The target is a PASTA domain-containing protein from Actinomycetes.

Target sequence: MTPSSSSSSSSASEPAGSVVDQAKADLTKRLGVDAAEVSVVSSEEVTWPDGSLGCPEPGMRYTQALVPGNRTVLEAGGKQYSYHSGGHRAPFLCEQPQPPSR

Starting antibody Fv, numbered sequentially along each chain: VH: QVQLLESGGKLVKPGGSLRLSCAASGFTFSSHDMIWIRQAPGKGLEWISYISKDGSKTIYADSLMGRFTISRDNAKNSLYLQMNSLRTEDTAVYYCARETTVTLTEYITIAATTHWGQGTLVTVSS VL: DIVMTQSPLSLPVTPGEPASISCRSSQSLLDPVGINMLEWYLQKPGQSPQLLIYLASNRFSGVPDRFSGSGSGTDFTLKISRVEAEDAGVYYCMQLFKFPLTFGGGTKVEIK

Folding the sequences together gives this model.
Amino acid sequence: MTPSSSSSSSSASEPAGSVVDQAKADLTKRLGVDAAEVSVVSSEEVTWPDGSLGCPEPGMRYTQALVPGNRTVLEAGGKQYSYHSGGHRAPFLCEQPQPPSR
Amino acid sequence: QVQLLESGGKLVKPGGSLRLSCAASGFTFSSHDMIWIRQAPGKGLEWISYISKDGSKTIYADSLMGRFTISRDNAKNSLYLQMNSLRTEDTAVYYCARETTVTLTEYITIAATTHWGQGTLVTVSS
Amino acid sequence: DIVMTQSPLSLPVTPGEPASISCRSSQSLLDPVGINMLEWYLQKPGQSPQLLIYLASNRFSGVPDRFSGSGSGTDFTLKISRVEAEDAGVYYCMQLFKFPLTFGGGTKVEIK
Repeated sequence: MTPSSSSSSSSASEPAGSVVDQAKADLTKRLGVDAAEVSVVSSEEVTWPDGSLGCPEPGMRYTQALVPGNRTVLEAGGKQYSYHSGGHRAPFLCEQPQPPSR
Repeated sequence: QVQLLESGGKLVKPGGSLRLSCAASGFTFSSHDMIWIRQAPGKGLEWISYISKDGSKTIYADSLMGRFTISRDNAKNSLYLQMNSLRTEDTAVYYCARETTVTLTEYITIAATTHWGQGTLVTVSS
Repeated sequence: DIVMTQSPLSLPVTPGEPASISCRSSQSLLDPVGINMLEWYLQKPGQSPQLLIYLASNRFSGVPDRFSGSGSGTDFTLKISRVEAEDAGVYYCMQLFKFPLTFGGGTKVEIK
């Protein structure tokens, strides 16, 4: 019963569960809390209207393309945190989220 | 053939004003965002201003401290740079450049800077 | 502001030999659809800059195939497979990812 066979070579497409795990890891590090203190409110596949992934920032220039991605909402300490991902962009915290196309 | 020709560069005293022009031909000027870039003698390139194709959005480098104004007249195929309160550090060759929308796939587009003018020299000296 | 750092500052090259120029950005220029918003320019002596490479790796129309661009994210390279006398000048990278648009400090290529 050695645990050595657990998925060490998984270079395949990233599943939705991995997106949630990455978002939780980022939030626990950012807040300095244990993973048990972070809960998942929702995680859904979305289509973003452009390369901002629903998180436009001043001065940025965005590719005009529909981008399949994910929106993961986490909760910690009574506050909710929106994590966006899509294409080549790993999940990141969005401070002022905008709605996806669908 | 795409052509951009700057004019109006000359010797100006510190504190003076000067208006540069960029005449465009060989393409539909009103379909392209435009930028100004400058190069001090013996130095590198510095972006200074941007204007959208319809003129509704303008952006300036912070180093200009509000002293310059970019504008365009699409009916005359012309881009302008009004320079006020000129300083010796504004001495440079000023280039206009055209941005173009590059279509990568049917549904993916992005901006690129593709063509530059020949430049016009502004010298600010007492 | 995105800082663009080029190396080397000066590059003497014997005609017919390869040349390689590095450009490094202070933050990633890769957008979510896999596009790197970086351009390479050559400014020949006494001339205005001319576009060589757009989107990190695409040769602009009329640019000889001895020029190639590569890299992604923060590290980019311009290569000249066999330098010719007409390739002398200053090479600049520029990022278009975020205003203000910023240039590398330049690499002067000299023919020996």

All structures here are computed, as is every verdict on whether a change strengthens, weakens or preserves binding; none is measured.

The first variant is VL Leu96Val + VL Leu101His. Both leucines lie in CDR-L3 and only graze the target's Arg61. The pair is flagged as probably looser than the starting design. His101 now packs against Arg61, while Val96 stays marginal. In CDR-L1, VL Val33 moves from target Thr63 to Val67, VL Ile35 settles on Thr63, and VL Pro32 loses target Arg89. Histidine may be a poor neighbour for a positive charge, or the loops may be disturbed, but neither replacement can be blamed alone. The starting design remains the current lead.

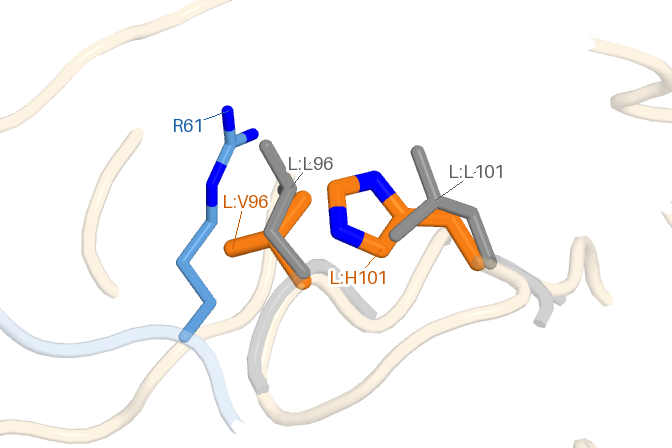
VL Leu96Val + VL Leu101His beside target Arg61, with the old binder laid onto the new pose, old side chains in gray, new ones in orange and target residues in blue. Dashes in these pictures mark polar contacts in a single prediction; some don't hold up in repeat predictions, and the text doesn't count them.

VH Tyr107Thr changes a CDR-H3 residue that brushes target Gln64 and Ala65. Predicted binding comes out about equal to that of the current lead. Threonine makes the same faint contacts, which suggests that the aromatic ring contributes little. The lead keeps its tyrosine.

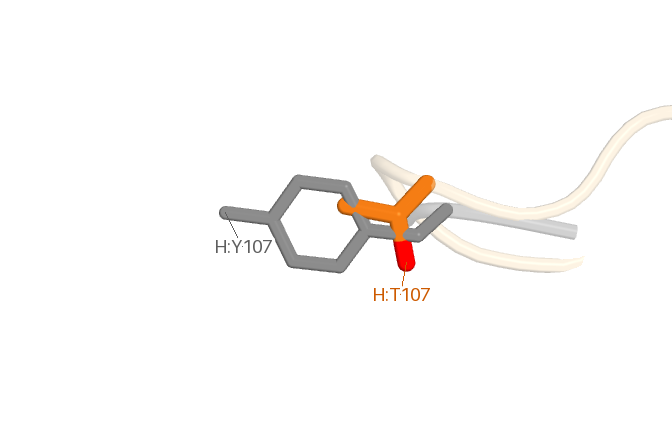
VH Tyr107Thr, with no target residue close enough to be drawn.

In VL Asp31Glu + VL Leu96Ala, the original CDR-L1 aspartate hydrogen-bonds to target Thr63, and the leucine lies at the edge of Arg61. This combination probably impairs binding, according to the prediction, and is dropped. Glu31 rests against Thr63 without the hydrogen bond, and Ala96 remains peripheral. VL Leu101 gains contact with Arg61, while VL Phe99 stops packing on target Gly59. Glutamate's extra carbon may carry the carboxylate past its partner, although the smaller side chain at 96 could also matter.

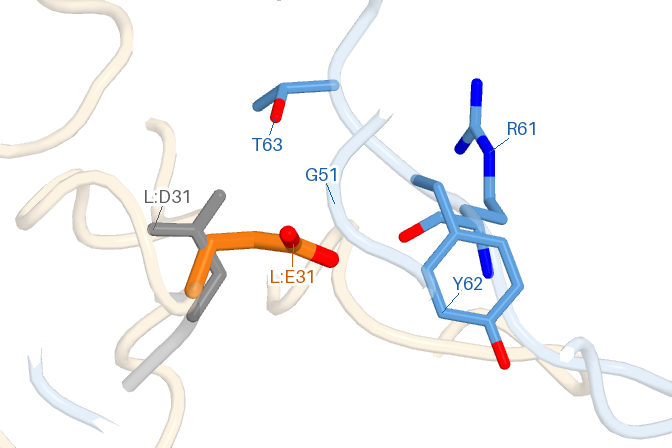
VL Asp31Glu with target Gly51, Arg61, Tyr62 and Thr63.

VH Ala111Phe + VL Ile35Asp alters an alanine in light contact with target Arg61 and an isoleucine in light contact with Thr63. In the model, the binder holds the target less firmly, so the lead is unchanged. The pose shifts: Phe111 only skims Arg61 and Tyr62, and Asp35 finds no lasting partner. VH Ile108 loses target Ala65, and VL Pro32 leaves Arg89 for Tyr62. VL Val33 reaches Val67 and takes over Pro32's backbone hydrogen bond to target His88. Either the added bulk or the unpaired charge could be pushing the loops out of place.

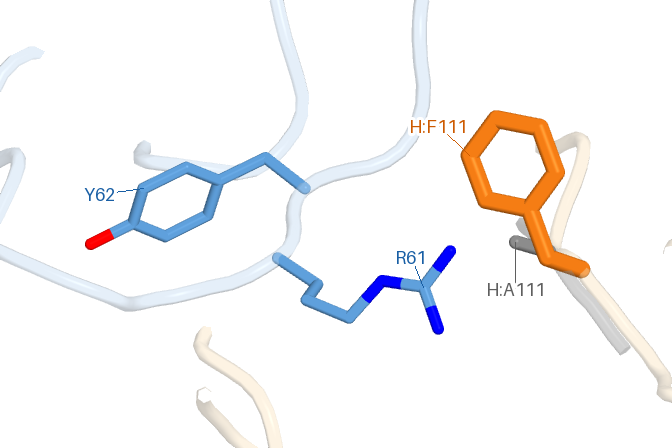
VH Ala111Phe near target Arg61 and Tyr62, with the old binder laid onto the new pose.

VH Tyr50Asp replaces a CDR-H2 residue that has no persistent contact with the target. The variant behaves as a compromised binder in the calculation and is set aside. Aspartate makes no lasting contact either, so the contacts do not explain the loss. The tyrosine may support neighbouring loops from behind.

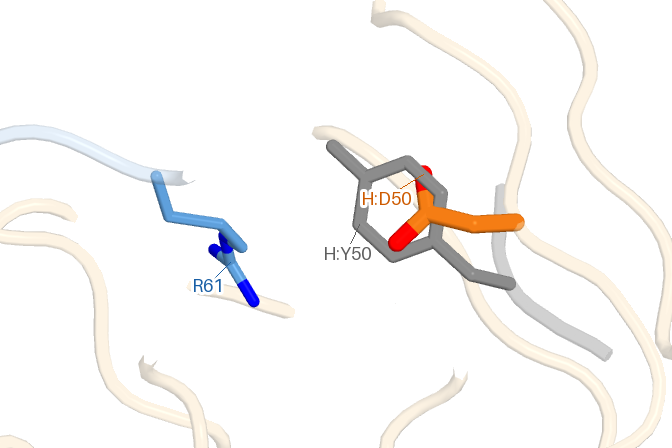
VH Tyr50Asp and target Arg61.

VH Ala111Val + VL Ile35Leu returns to the residues bordering target Arg61 and Thr63, respectively. The computation flags it as probably indistinguishable from the current lead. Both new side chains stay as marginal as the old ones. Modest, nonpolar changes appear to be tolerated here without adding anything, and they are not kept.

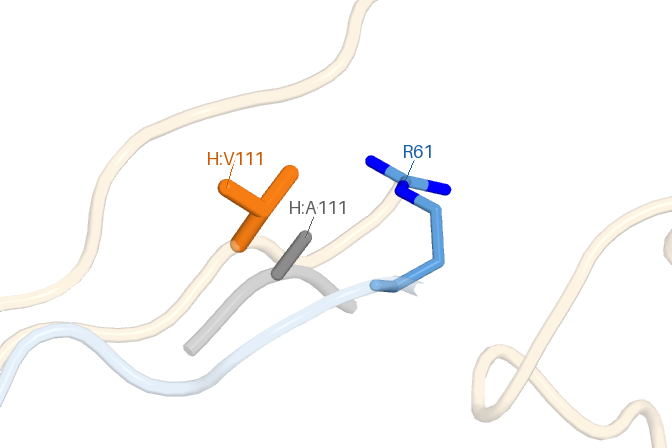
VH Ala111Val near target Arg61.

VH Ile110Trp enlarges a CDR-H3 residue that packs against target Thr63. Modelled binding comes out on a par with the current lead. Tryptophan spreads across Arg61, Tyr62 and Thr63, and VL Ile35 and VL Met37 also close in on Thr63. The extra contact may be offset by the cost of covering polar groups with a largely nonpolar ring. Isoleucine stays in the lead.

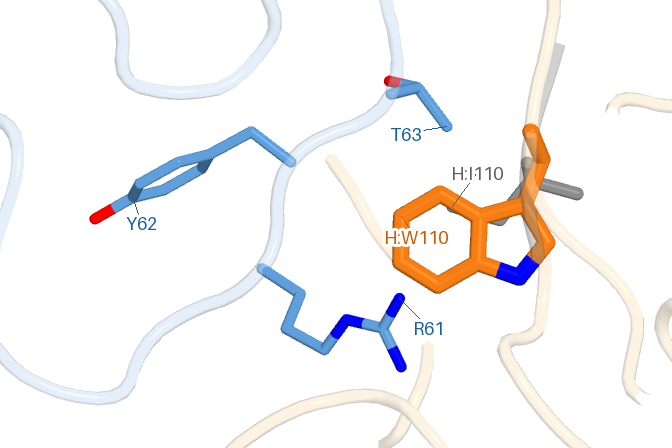
VH Ile110Trp with target Arg61, Tyr62 and Thr63.

Next door, VH Thr109Ile changes a residue whose backbone hydrogen-bonds to the backbone of target Gln64. It probably makes no difference to predicted binding and is not adopted. Ile109 merely grazes Thr63, but VH Ile108 takes over the bond to Gln64, and VH Tyr107 replaces Ile108 against Ala65. VH Ile110 loses its packing on Thr63. The loop seems to slip by a residue, preserving similar interactions through different positions.

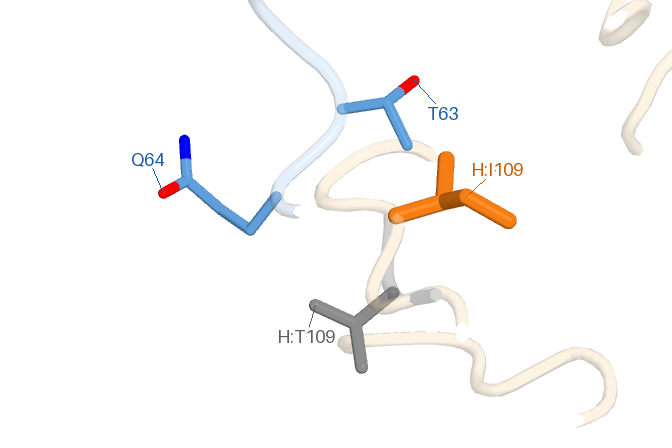
VH Thr109Ile with target Thr63 and Gln64.

VH Ile110Tyr + VL Phe97Trp involves the isoleucine on target Thr63 and a CDR-L3 phenylalanine that lies against Met60 and forms a backbone hydrogen bond with Arg61. The binder is expected to grip the target less firmly, and the pair is discarded. Trp97 keeps both interactions, whereas Tyr110 has no steady contact. Losing Thr63 is a possible cause, but the previous variant lost that packing without penalty, and the larger ring at 97 may share responsibility.

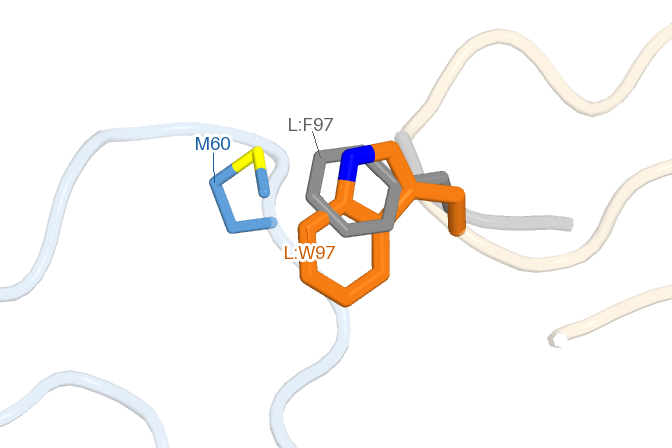
VL Phe97Trp beside target Met60.

VL Leu96Gln puts an amide in place of the leucine that skirts target Arg61. Computationally, this variant behaves as a binder equivalent to the current lead. Glutamine gains a hydrogen bond to Arg61, while VL Pro32 loses contact with target Gly51. A new hydrogen bond must repay the cost of stripping water from both partners, and this one may only break even. Leucine is retained.

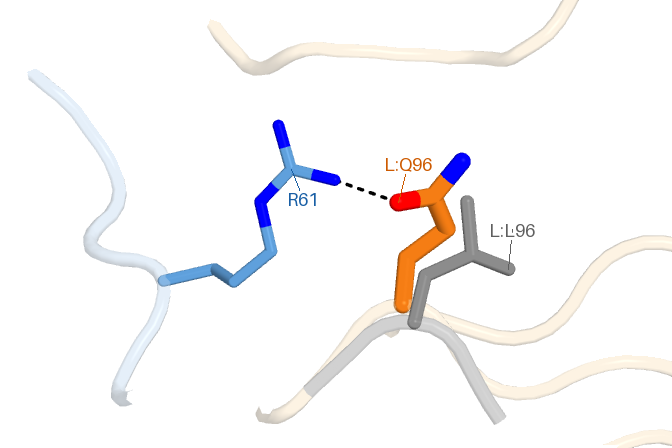
VL Leu96Gln beside target Arg61.

VL Met37Pro replaces a CDR-L1 methionine that lightly touches target Arg61 and Thr63. It is flagged as probably tighter than the current lead in predicted binding. Proline has no steady contact with the target, so direct interactions do not account for the gain. Its ring restricts the backbone and may hold the loop in a suitable shape, or removing the methionine may relieve crowding. This variant becomes the current lead.

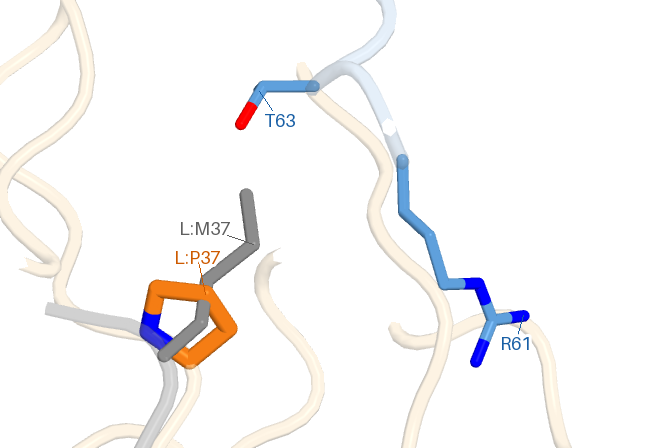
VL Met37Pro with target Arg61 and Thr63.

In VH Glu99Tyr + VL Leu101Glu, the original CDR-H3 glutamate forms a salt bridge with target Arg61, which the leucine just reaches. Predicted binding comes out far weaker than for the current lead, which stands. Tyr99 and VH Ala111 pack against Arg61, but the salt bridge is gone, and Glu101 stays at the margin without rebuilding it. VL Phe97 also loses its backbone bond to Arg61, and VH Ile110 leaves Thr63. The replacements are not separated here, but the result suggests that the arginine needs a precisely placed negative charge.

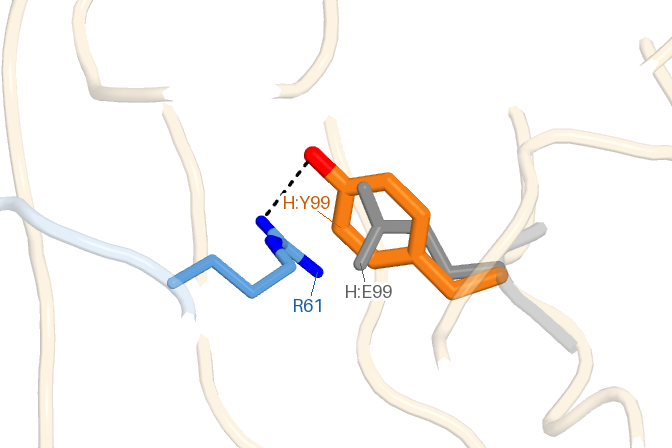
VH Glu99Tyr beside target Arg61, with the old binder laid onto the new pose.

VL Pro32Glu + VL Ile35Thr changes two CDR-L1 residues. The proline packs against target Gly51, Leu53 and Arg89 and makes a backbone hydrogen bond with His88, while the isoleucine brushes Thr63. By the prediction, the pair probably impairs binding severely, and it goes no further. Glu32 keeps the backbone bond and forms a salt bridge with Arg89, but gives up Gly51 and Leu53. Thr35 gains a hydrogen bond to Thr63. These polar interactions may not make up for the lost nonpolar packing, though each replacement's share is unknown.

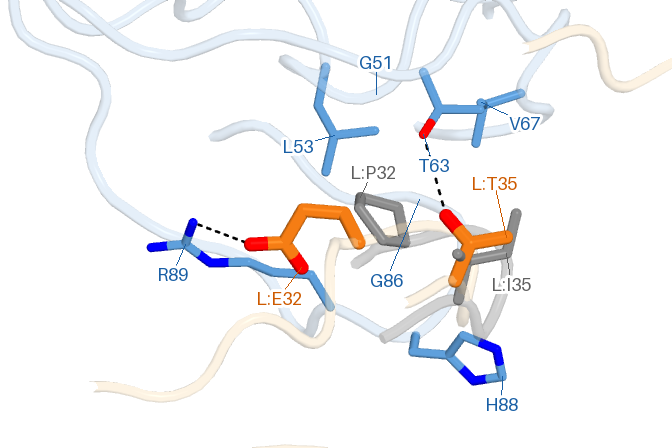
VL Pro32Glu + VL Ile35Thr with target residues including Gly51, Leu53, Thr63, His88 and Arg89.

VH Ile110Asn exchanges the isoleucine resting on target Thr63 for a polar residue of similar size. The binder is predicted to hold the target more firmly. Asparagine hydrogen-bonds to Thr63, and VL Val33 gains packing on Ala65, while VL Pro32 loses Gly51. A compact amide seems to match the threonine better than isoleucine or the broad tryptophan does. The replacement joins VL Met37Pro in the current lead.

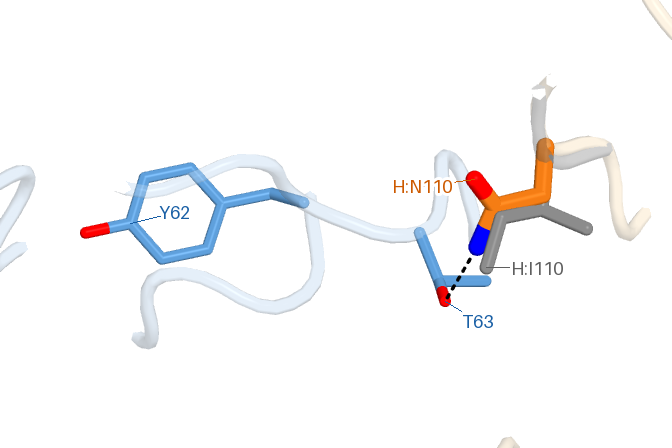
VH Ile110Asn with target Tyr62 and Thr63.

VL Pro32Ala + VL Phe97Leu trims two nonpolar residues. The proline now contacts target Leu53 and Arg89 and bonds to the His88 backbone, while the phenylalanine contacts Met60 and bonds to the Arg61 backbone. This variant behaves as an improved binder in the model. Both backbone bonds survive, as does the packing on Leu53 and Met60, and only the Arg89 contact goes. Smaller side chains may let the backbones meet with less strain, but the credit cannot be divided. Both replacements enter the current lead.

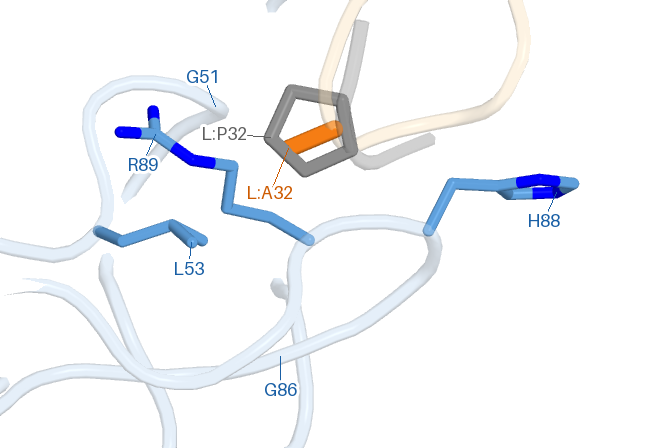
VL Pro32Ala with target Gly51, Leu53, Gly86, His88 and Arg89.

VL Ile35Thr now appears alone, again replacing the isoleucine at the edge of target Thr63. It is flagged as probably looser than the current lead in the prediction and is not kept. Threonine once more hydrogen-bonds to Thr63, yet VL Asp31 and VH Asn110 already serve that residue. Nonpolar cover may be worth more at this position, which would fit the tolerated leucine and the weaker pairs containing aspartate or threonine.

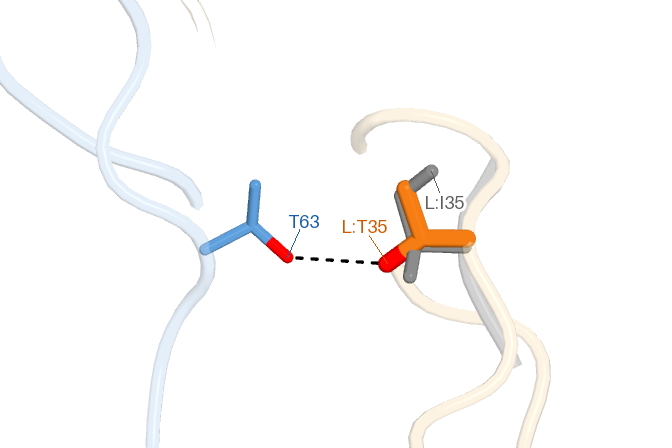
VL Ile35Thr beside target Thr63.

VH Glu99Ala removes the carboxylate that pairs with target Arg61. Computed binding comes out much weaker than for the current lead, so glutamate stays. Alanine has no lasting target contact, and a new hydrogen bond between the VL Leu96 backbone and Arg61 does not compensate. This single replacement points to the salt bridge as a main anchor, in agreement with the earlier pair containing tyrosine at this position.

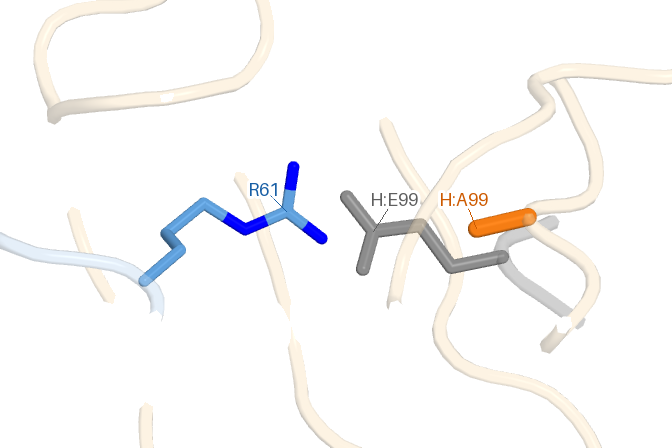
VH Glu99Ala and target Arg61.

The best design overall carries VH Ile110Asn + VL Pro32Ala + VL Met37Pro + VL Phe97Leu. It is predicted to bind far better than the starting design, and its interface is modelled with confidence.

Final sequence: VH: QVQLLESGGKLVKPGGSLRLSCAASGFTFSSHDMIWIRQAPGKGLEWISYISKDGSKTIYADSLMGRFTISRDNAKNSLYLQMNSLRTEDTAVYYCARETTVTLTEYITNAATTHWGQGTLVTVSS VL: DIVMTQSPLSLPVTPGEPASISCRSSQSLLDAVGINPLEWYLQKPGQSPQLLIYLASNRFSGVPDRFSGSGSGTDFTLKISRVEAEDAGVYYCMQLLKFPLTFGGGTKVEIK

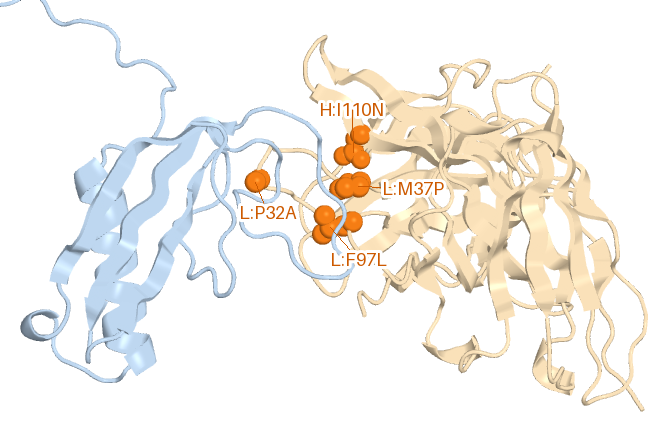
The whole final complex, with the target in pale blue, the binder in pale orange and the side chains that differ from the start as orange spheres.

For this target, the predictions favor a binder centred on the loop from Gly59 to Ala65. Target Arg61 wants the carboxylate of VH Glu99, and Thr63 suits the short polar side chains of VL Asp31 and VH Asn110. Backbone hydrogen bonds secure the rest, joining VL Phe99 to Gly59, VL Leu97 to Arg61, VH Thr109 to Gln64 and VL Ala32 to His88. Modest nonpolar side chains supply packing: VL Ala32 on Leu53, VL Leu97 alongside VL Lys98 on Met60, and VL Val33 and VH Ile108 on Ala65. Away from direct contact, the models prefer proline at VL 37 and tyrosine over aspartate at VH 50.

The predictions argue most clearly against removing the charge at VH 99, and also against making VL 35 polar. Glutamate at VL 31 or 32, phenylalanine at VH 111 and tryptophan at VL 97 are suspect, although each appears only in a pair. Extra bulk or another hydrogen bond does not by itself improve predicted binding, and seems worthwhile only where it fits and leaves the anchoring interactions intact.